Editing a minibinder against a NucA/NucB deoxyribonuclease

An arginine on one of the target's helices faces a cluster of acidic side chains on the starting binder. Beside it, a target loop presents another arginine, a glycine, an isoleucine, a lysine and a threonine. The target is the deoxyribonuclease NucA/NucB from Bacteroidales, or possibly one domain of it, and the binder is a minibinder of 93 residues. Every structure and binding effect described here is predicted by computation, not measured.

Target sequence: MKEVDADTHKVEVTISKSDYPETGQHIEDAIVSGKPDIVTIARDKAKQNRANSLRGIKTRPKLDRDEWPMAMFKEGGTNADIRHISASDNRGAGSAIGNALIDYPNGTKVKVIIKNR

Starting binder sequence: EKKIKVSYEQLAALLDKFQEEGEEVKSLEEIANELKEFGFSPNDIIFVLVKRIIDKDGEVYELEFYFKNGEAFGIDISEEQFELFVKELKENQ

The two are predicted to dock like this:
Amino acid sequence: MKEVDADTHKVEVTISKSDYPETGQHIEDAIVSGKPDIVTIARDKAKQNRANSLRGIKTRPKLDRDEWPMAMFKEGGTNADIRHISASDNRGAGSAIGNALIDYPNGTKVKVIIKNR
Amino acid sequence: EKKIKVSYEQLAALLDKFQEEGEEVKSLEEIANELKEFGFSPNDIIFVLVKRIIDKDGEVYELEFYFKNGEAFGIDISEEQFELFVKELKENQ
Repeated sequence: MKEVDADTHKVEVTISKSDYPETGQHIEDAIVSGKPDIVTIARDKAKQNRANSLRGIKTRPKLDRDEWPMAMFKEGGTNADIRHISASDNRGAGSAIGNALIDYPNGTKVKVIIKNR
Repeated sequence: EKKIKVSYEQLAALLDKFQEEGEEVKSLEEIANELKEFGFSPNDIIFVLVKRIIDKDGEVYELEFYFKNGEAFGIDISEEQFELFVKELKENQ
């Protein structure tokens, strides 16, 4: 995580595929397919966003239904990209992102960057 | 992750009990309608897991239905509903 002085966002969060290969690949693929890489913190919307994004999506043992954008972001919800990935990868990446953003309030614009290492 | 396995019959009895006690819970009819909306028949349920998960969305609580064809489908519940299930299932053991 680093703060930046840009017109489009305040914070950058980097996700390494070496640390979180499945989450990293999912986010990268979702962005290539047209989902945003700049998202807005909206923790008060997270429960509704999760309900909307996962509506009708089957569960699978030992896998999580990963969402991009995540439910904690305004851009999540109904149109999020969903992929079944390992629970350990998903939860580790989620903890890392959550910890990186814990001190930033709702409305903070975040750019997510995926790197190979 | 915490999970308790129950039958669909047990789930139905608990939901009826909670509604009779005035608790705000999803009804069995609401659950059955949601399952049917997405192509699942309640008659095909083998078992249900009452689950607490800490995932990328934080602490979430769900009923996860397992079906004869090997598929599974989750329906979110509130923390309050989860605690009601846990309390009753521990008290009945």

The helical arginine is target Arg50, and the loop runs from target Arg55 to Thr59. The binder meets that loop with its second helix and its third and fourth strands, while a loop of its own reaches toward target Asp66, Met70 and Gly94. Each trial makes one edit to the running best, initially the starting design, and is compared with it.

Trial 1. Q: What does binder Gly74 to Ala do in the fourth strand? A: Predicted binding is stronger. Alanine only grazes target Thr59, as glycine did, but the backbone of nearby binder Ala72 gains a hydrogen bond to that threonine. Alanine is less flexible than glycine and may steady the strand against the target loop. The edit is carried forward into the running best.

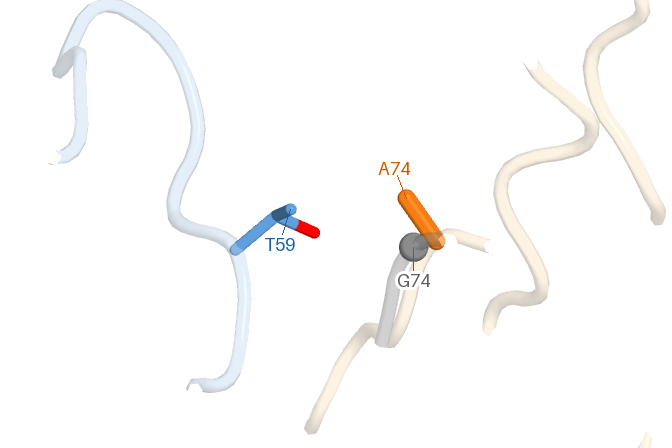
Binder Gly74 to Ala beside target Thr59, with the old side chain in gray, the new one in orange and target residues in blue. Each close-up shows one of several predicted models, with close polar atoms joined by dashes; the discussion ignores those that don't recur across predictions.

Trial 2. Q: How does binder Lys56 to Thr, in a loop, fare? A: Predicted binding is much weaker. Lysine forms a salt bridge with target Asp66, hydrogen bonds to Asn90 and lies against Met70, Asn90 and Gly94. Threonine keeps only the contacts with Met70 and Gly94, probably because it lacks both reach and positive charge. Gly74 to Ala remains the only retained edit.

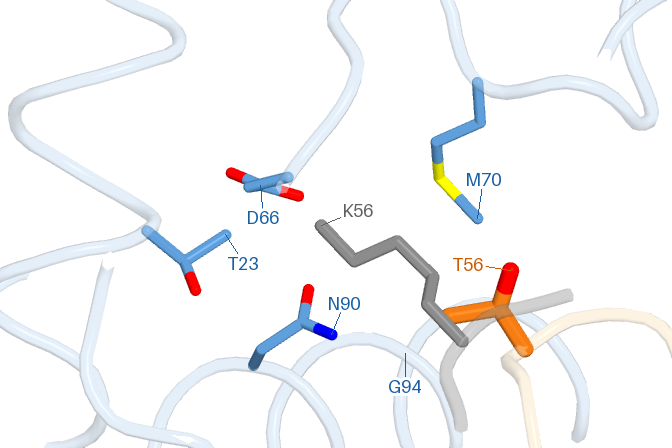
Binder Lys56 to Thr, with target Asp66, Met70, Asn90 and Gly94.

Trial 3. Q: What follows from binder Glu64 to Phe in the third strand? A: Predicted binding becomes far weaker. Glutamate accepts a hydrogen bond from target Thr59, a role the phenyl ring cannot fill. The edited binder cannot be placed reliably on the target, so its new contacts are unknown. The edit is dropped.

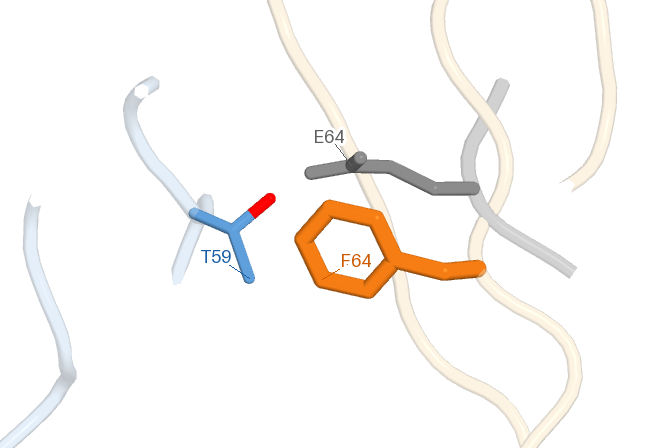
Binder Glu64 to Phe near target Thr59.

Trial 4. Q: What about binder Lys56 to Glu? A: Again, predicted binding is much weaker. Glutamate still rests against target Met70 and Gly94, but the links to Asp66 and Asn90 disappear. An acid cannot replace lysine as a partner for the target's aspartate and may be repelled by it. Lysine stays.

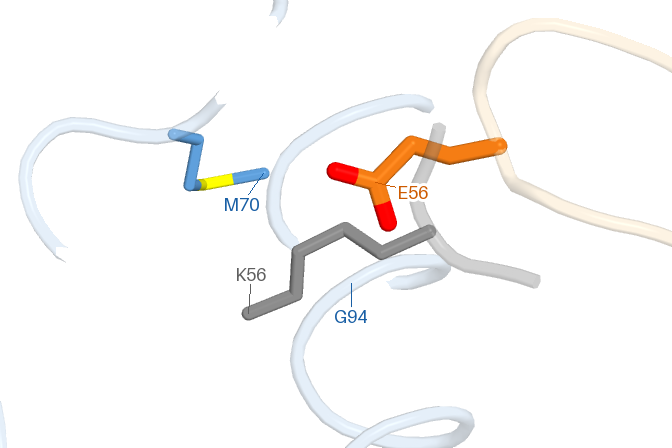
Binder Lys56 to Glu with target Met70 and Gly94, the old binder overlaid on the new pose.

Trial 5. Q: In the second helix, what is the effect of binder Phe38 to Arg? A: It makes predicted binding far weaker. The phenyl ring lies against target Arg55 and Gly56, whereas arginine yields no trustworthy model of the complex. Losing a flat, nonpolar surface is a plausible cause, perhaps compounded by positive charge near target Arg55. The edit is not kept.

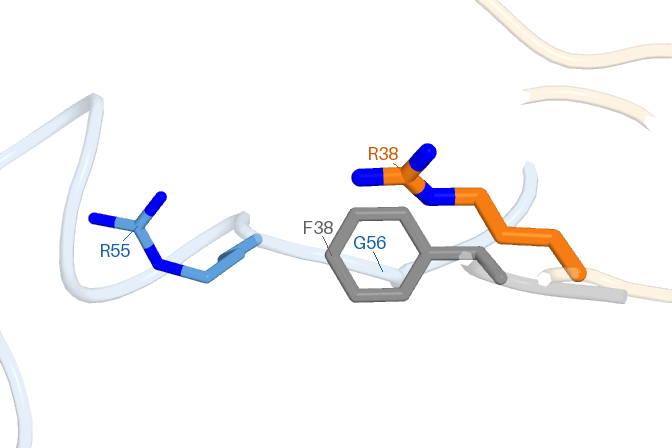
Binder Phe38 to Arg near target Arg55 and Gly56.

Trial 6. Q: What happens with binder Glu71 to Asp in the fourth strand? A: Predicted binding is about the same. Both acids lie against target Lys58 and form a salt bridge with it. The long, flexible lysine can presumably accommodate a partner one carbon shorter. The running best keeps glutamate.

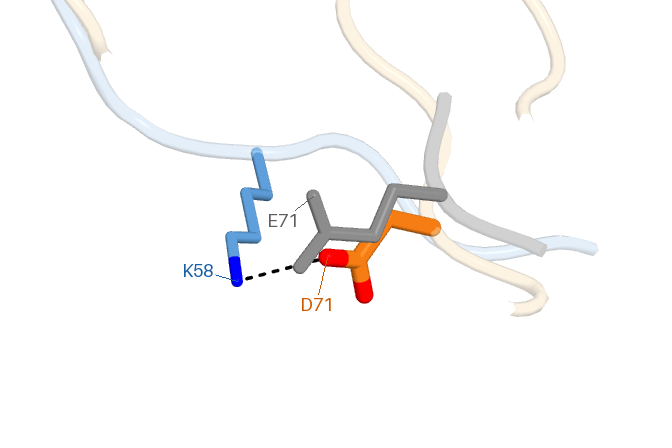
Binder Glu71 to Asp beside target Lys58.

Trial 7. Q: How does the binder's loop respond to Asp55 to Trp? A: Predicted binding is much weaker. Aspartate pairs with target Arg50 and touches Arg91, although it sits near the similarly charged Asp64. Tryptophan instead lies against target Asp64 and Arg65 and hydrogen bonds to Glu67. Binder Asp57 also loses its salt bridge to target Arg50, so the new contacts apparently fail to repay the disruption around that arginine. The edit is discarded.

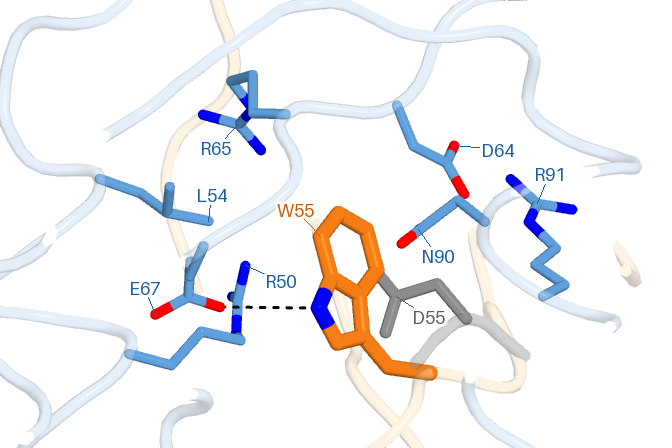
Binder Asp55 to Trp among target Arg50, Asp64, Arg65, Glu67 and Arg91.

Trial 8. Q: What comes of binder Phe38 to Glu? A: Far weaker predicted binding results. Glutamate hydrogen bonds to the backbone of target Gly56, but gives up the ring's close fit against Arg55 and Gly56 and forms no salt bridge with that arginine. Binder Glu71 also loses its pairing with target Lys58. With either charge faring badly, this position seems to need nonpolar surface, and phenylalanine stays.

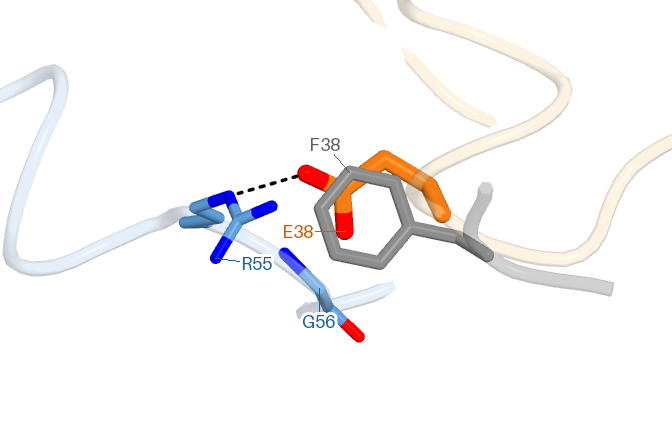
Binder Phe38 to Glu beside target Arg55 and Gly56.

Trial 9. Q: Where does binder Glu64 to Ile lead? A: It leads to much weaker predicted binding. Isoleucine only brushes target Thr59, losing glutamate's hydrogen bond, and the bond that binder Ala72 gained in trial 1 goes too. Together with the phenylalanine result, this suggests that the threonine needs a polar partner here. The running best is unchanged.

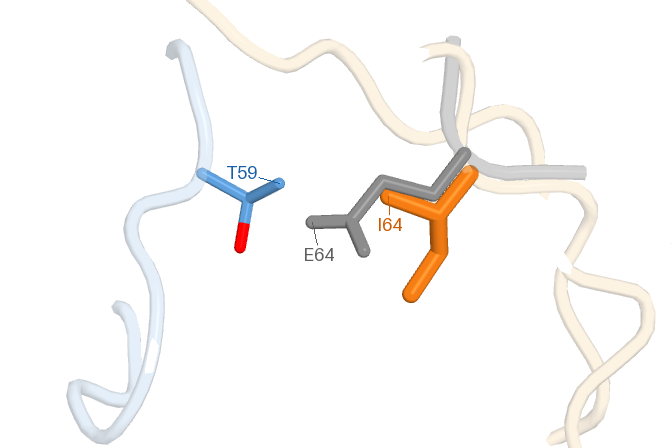
Binder Glu64 to Ile beside target Thr59.

Trial 10. Q: What does binder Phe73 to Tyr do in the fourth strand? A: Predicted binding is stronger. The ring still lies against target Gly56 and Ile57, and tyrosine adds a hydrogen bond to the backbone of Gly56. Elsewhere, binder Glu34 gains a salt bridge with target Arg55. Adding polar contacts while preserving the ring's fit is the likely benefit. The running best now carries both Ala74 and Tyr73.

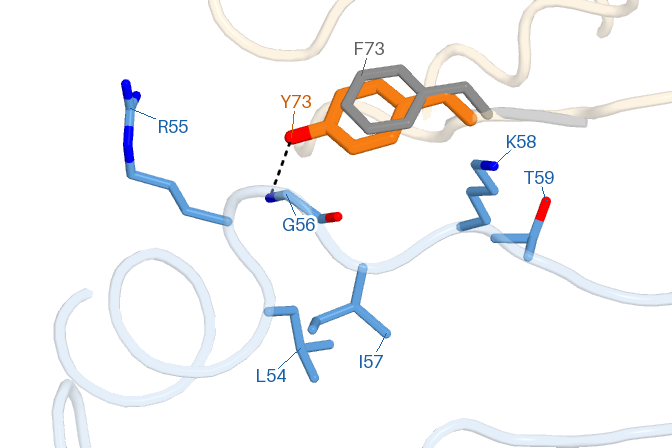
Binder Phe73 to Tyr along the target stretch from Leu54 to Thr59, including Gly56 and Ile57.

Trial 11. Q: How does binder Glu34 to Gln, in the second helix, compare? A: Predicted binding is weaker. The salt bridge with target Arg55 gives way to a glancing contact. Glutamine has nearly the same shape as glutamate but is neutral, which points to charge as the useful feature. Glutamate is retained.

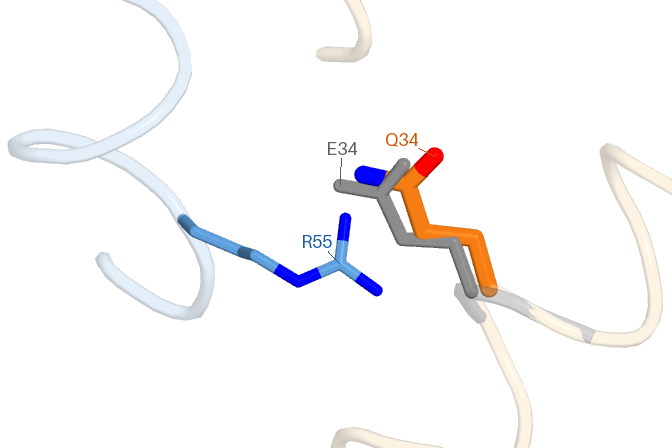
Binder Glu34 to Gln beside target Arg55.

Trial 12. Q: What is the result of binder Glu71 to Met? A: The edit gives weaker predicted binding. Methionine still lies against target Lys58 but cannot form glutamate's salt bridge. Since aspartate was tolerated, negative charge appears to matter more here than length. The edit is set aside.

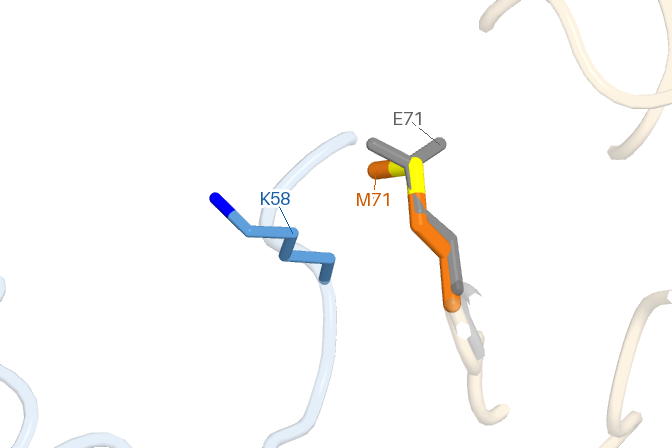
Binder Glu71 to Met beside target Lys58.

Trial 13. Q: How does binder Lys56 to Phe turn out? A: Predicted binding is weaker. The ring settles against target Gly98, Asn99 and Ile102, leaving lysine's contacts with Asp66, Met70, Asn90 and Gly94 behind. Binder Asp55 also loses its salt bridge with target Arg50. The new surface may offer partial compensation, but every replacement tried here lacks the positive charge and fares worse. Lysine stays.

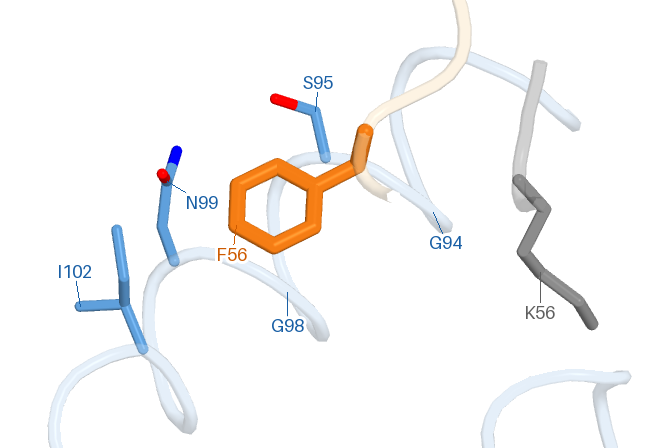
Binder Lys56 to Phe with target Gly94, Gly98, Asn99 and Ile102, the old binder overlaid on the new pose.

Trial 14. Q: In the third strand, what does binder Glu62 to Ala change? A: Predicted binding is essentially unchanged. Glutamate pairs with target Arg50 and Arg65, while alanine makes no lasting contact. Meanwhile binder Lys56 leaves target Asp66, Met70 and Gly94 as its salt bridge switches to Glu67. That rearrangement may compensate, or the lost pairings may contribute little; the contacts do not settle it. The edit is not carried forward.

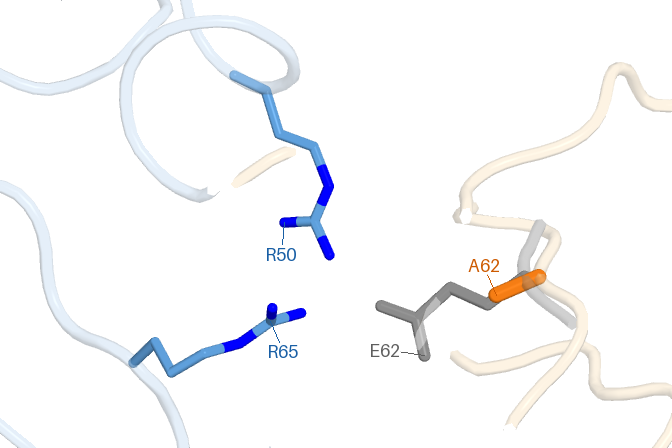
Binder Glu62 to Ala near target Arg50 and Arg65.

Trial 15. Q: What follows from binder Asp57 to Lys in the loop? A: Predicted binding is far weaker. Aspartate lies against target Arg50 and forms a salt bridge with it, despite the nearby negative charge of Glu67. Lysine rests against target Gly94 instead, and binder Lys56 loses touch with target Asn90. Reversing the charge probably pushes this position away from the arginine. The edit is dropped.

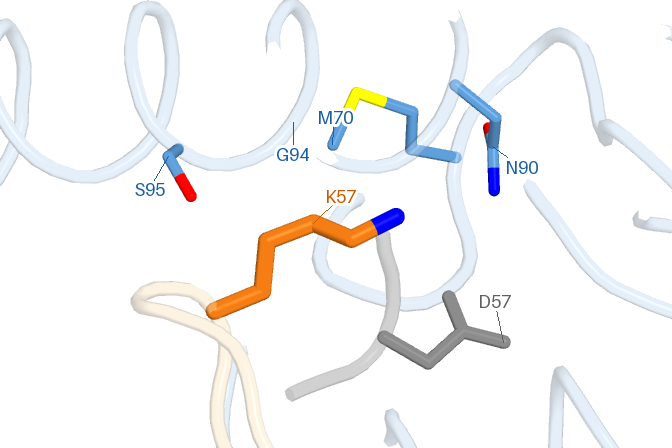
Binder Asp57 to Lys with target Met70, Asn90, Gly94 and Ser95, the old binder overlaid on the new pose.

Trial 16. Q: What about binder Glu34 to Ile? A: Weaker predicted binding follows. The salt bridge with target Arg55 disappears, and isoleucine finds no consistent contact in its place. A nonpolar side chain seems to have little to grip here, so glutamate remains.

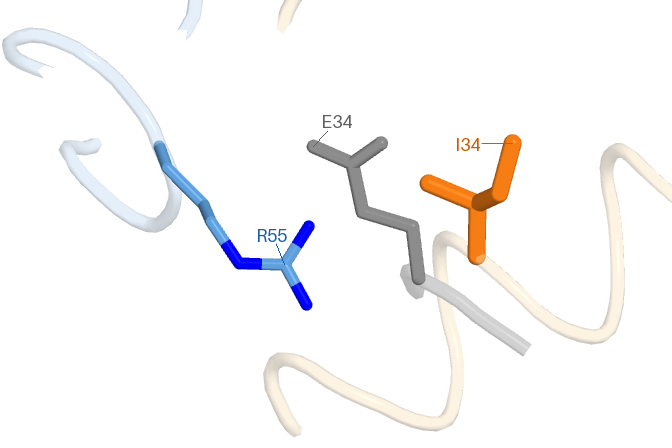
Binder Glu34 to Ile near target Arg55.

Trial 17. Q: How does binder Glu34 to Val fare? A: Predicted binding is again weaker. Valine also loses the pairing with target Arg55 and makes no stable contact. Glutamine, isoleucine and valine differ in size and polarity, so their shared lack of negative charge is the simplest explanation. The running best stands.

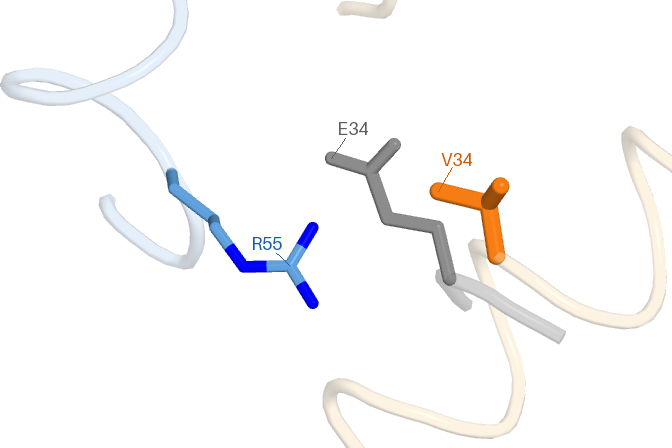
Binder Glu34 to Val near target Arg55.

Trial 18. Q: What happens with binder Phe38 to Gln? A: Predicted binding comes out weaker. Glutamine touches target Gly56 but loses the ring's contact with Arg55, although binder Glu34 now leans against that arginine. The loss is milder than with the charged replacements, though those were tried before Tyr73 was present. The ring still appears to fit best and is kept.

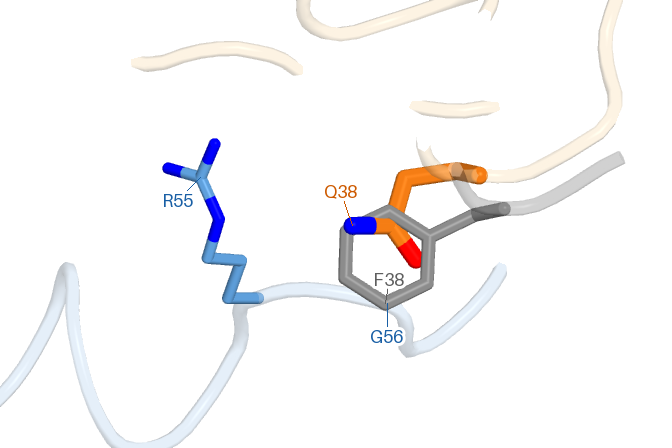
Binder Phe38 to Gln beside target Arg55 and Gly56.

Trial 19. Q: In the loop after the second helix, what does binder Phe40 to Leu do? A: Predicted binding stays about the same. Leucine lies against target Lys58 as phenylalanine did, suggesting that an aromatic ring is optional here. Binder Glu71 loses its salt bridge with that lysine, perhaps offset by closer contact of binder Tyr73 with target Lys58 and binder Glu34 with target Arg55. The edit is not adopted.

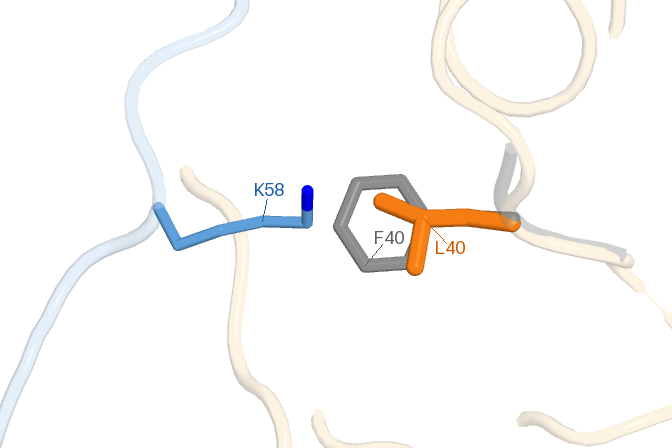
Binder Phe40 to Leu beside target Lys58.

The best design overall comes from trial 10 and combines Gly74 to Ala with Phe73 to Tyr. Its predicted binding is much stronger than that of the starting design, and its interface is modelled with confidence.

Final binder sequence: EKKIKVSYEQLAALLDKFQEEGEEVKSLEEIANELKEFGFSPNDIIFVLVKRIIDKDGEVYELEFYFKNGEAYAIDISEEQFELFVKELKENQ

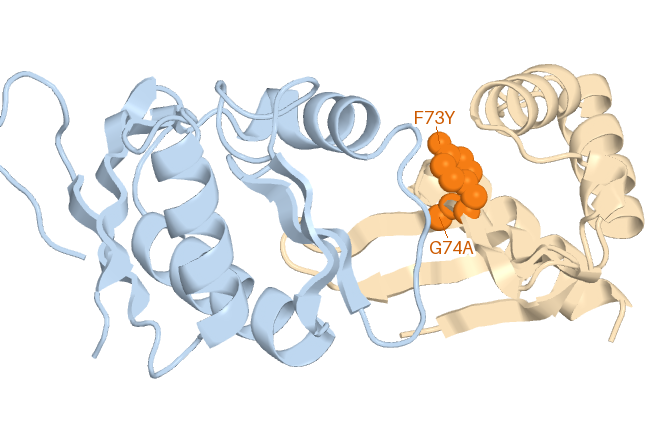
The whole final complex, with the target in pale blue, the binder in pale orange and the side chains that differ from the start as orange spheres.

What does this target want from a binder? Along the target loop, the predictions favor aromatic rings supported by polar contacts: binder Phe38 against target Arg55 and Gly56, and binder Tyr73 against target Gly56 and Ile57, with a hydrogen bond to the backbone. Near target Thr59, they favor the hydrogen-bonding glutamate at binder position 64 and alanine over glycine at position 74.

The predictions also favor matching charges: binder Glu34 for target Arg55, either acid at binder position 71 for target Lys58, and binder Asp55 and Asp57 for target Arg50. Between those aspartates, binder Lys56 supplies a long, positive side chain for target Asp66 or Glu67. There is more freedom at binder position 40, which tolerates leucine, and position 62, which tolerates alanine.

The changes to avoid, by these predictions, are charge reversals at binder positions 56 and 57, neutral replacements at 34, 56 and 71, a bulky ring at 55, nonpolar side chains at 64, and polar or charged substitutes for the ring at 38.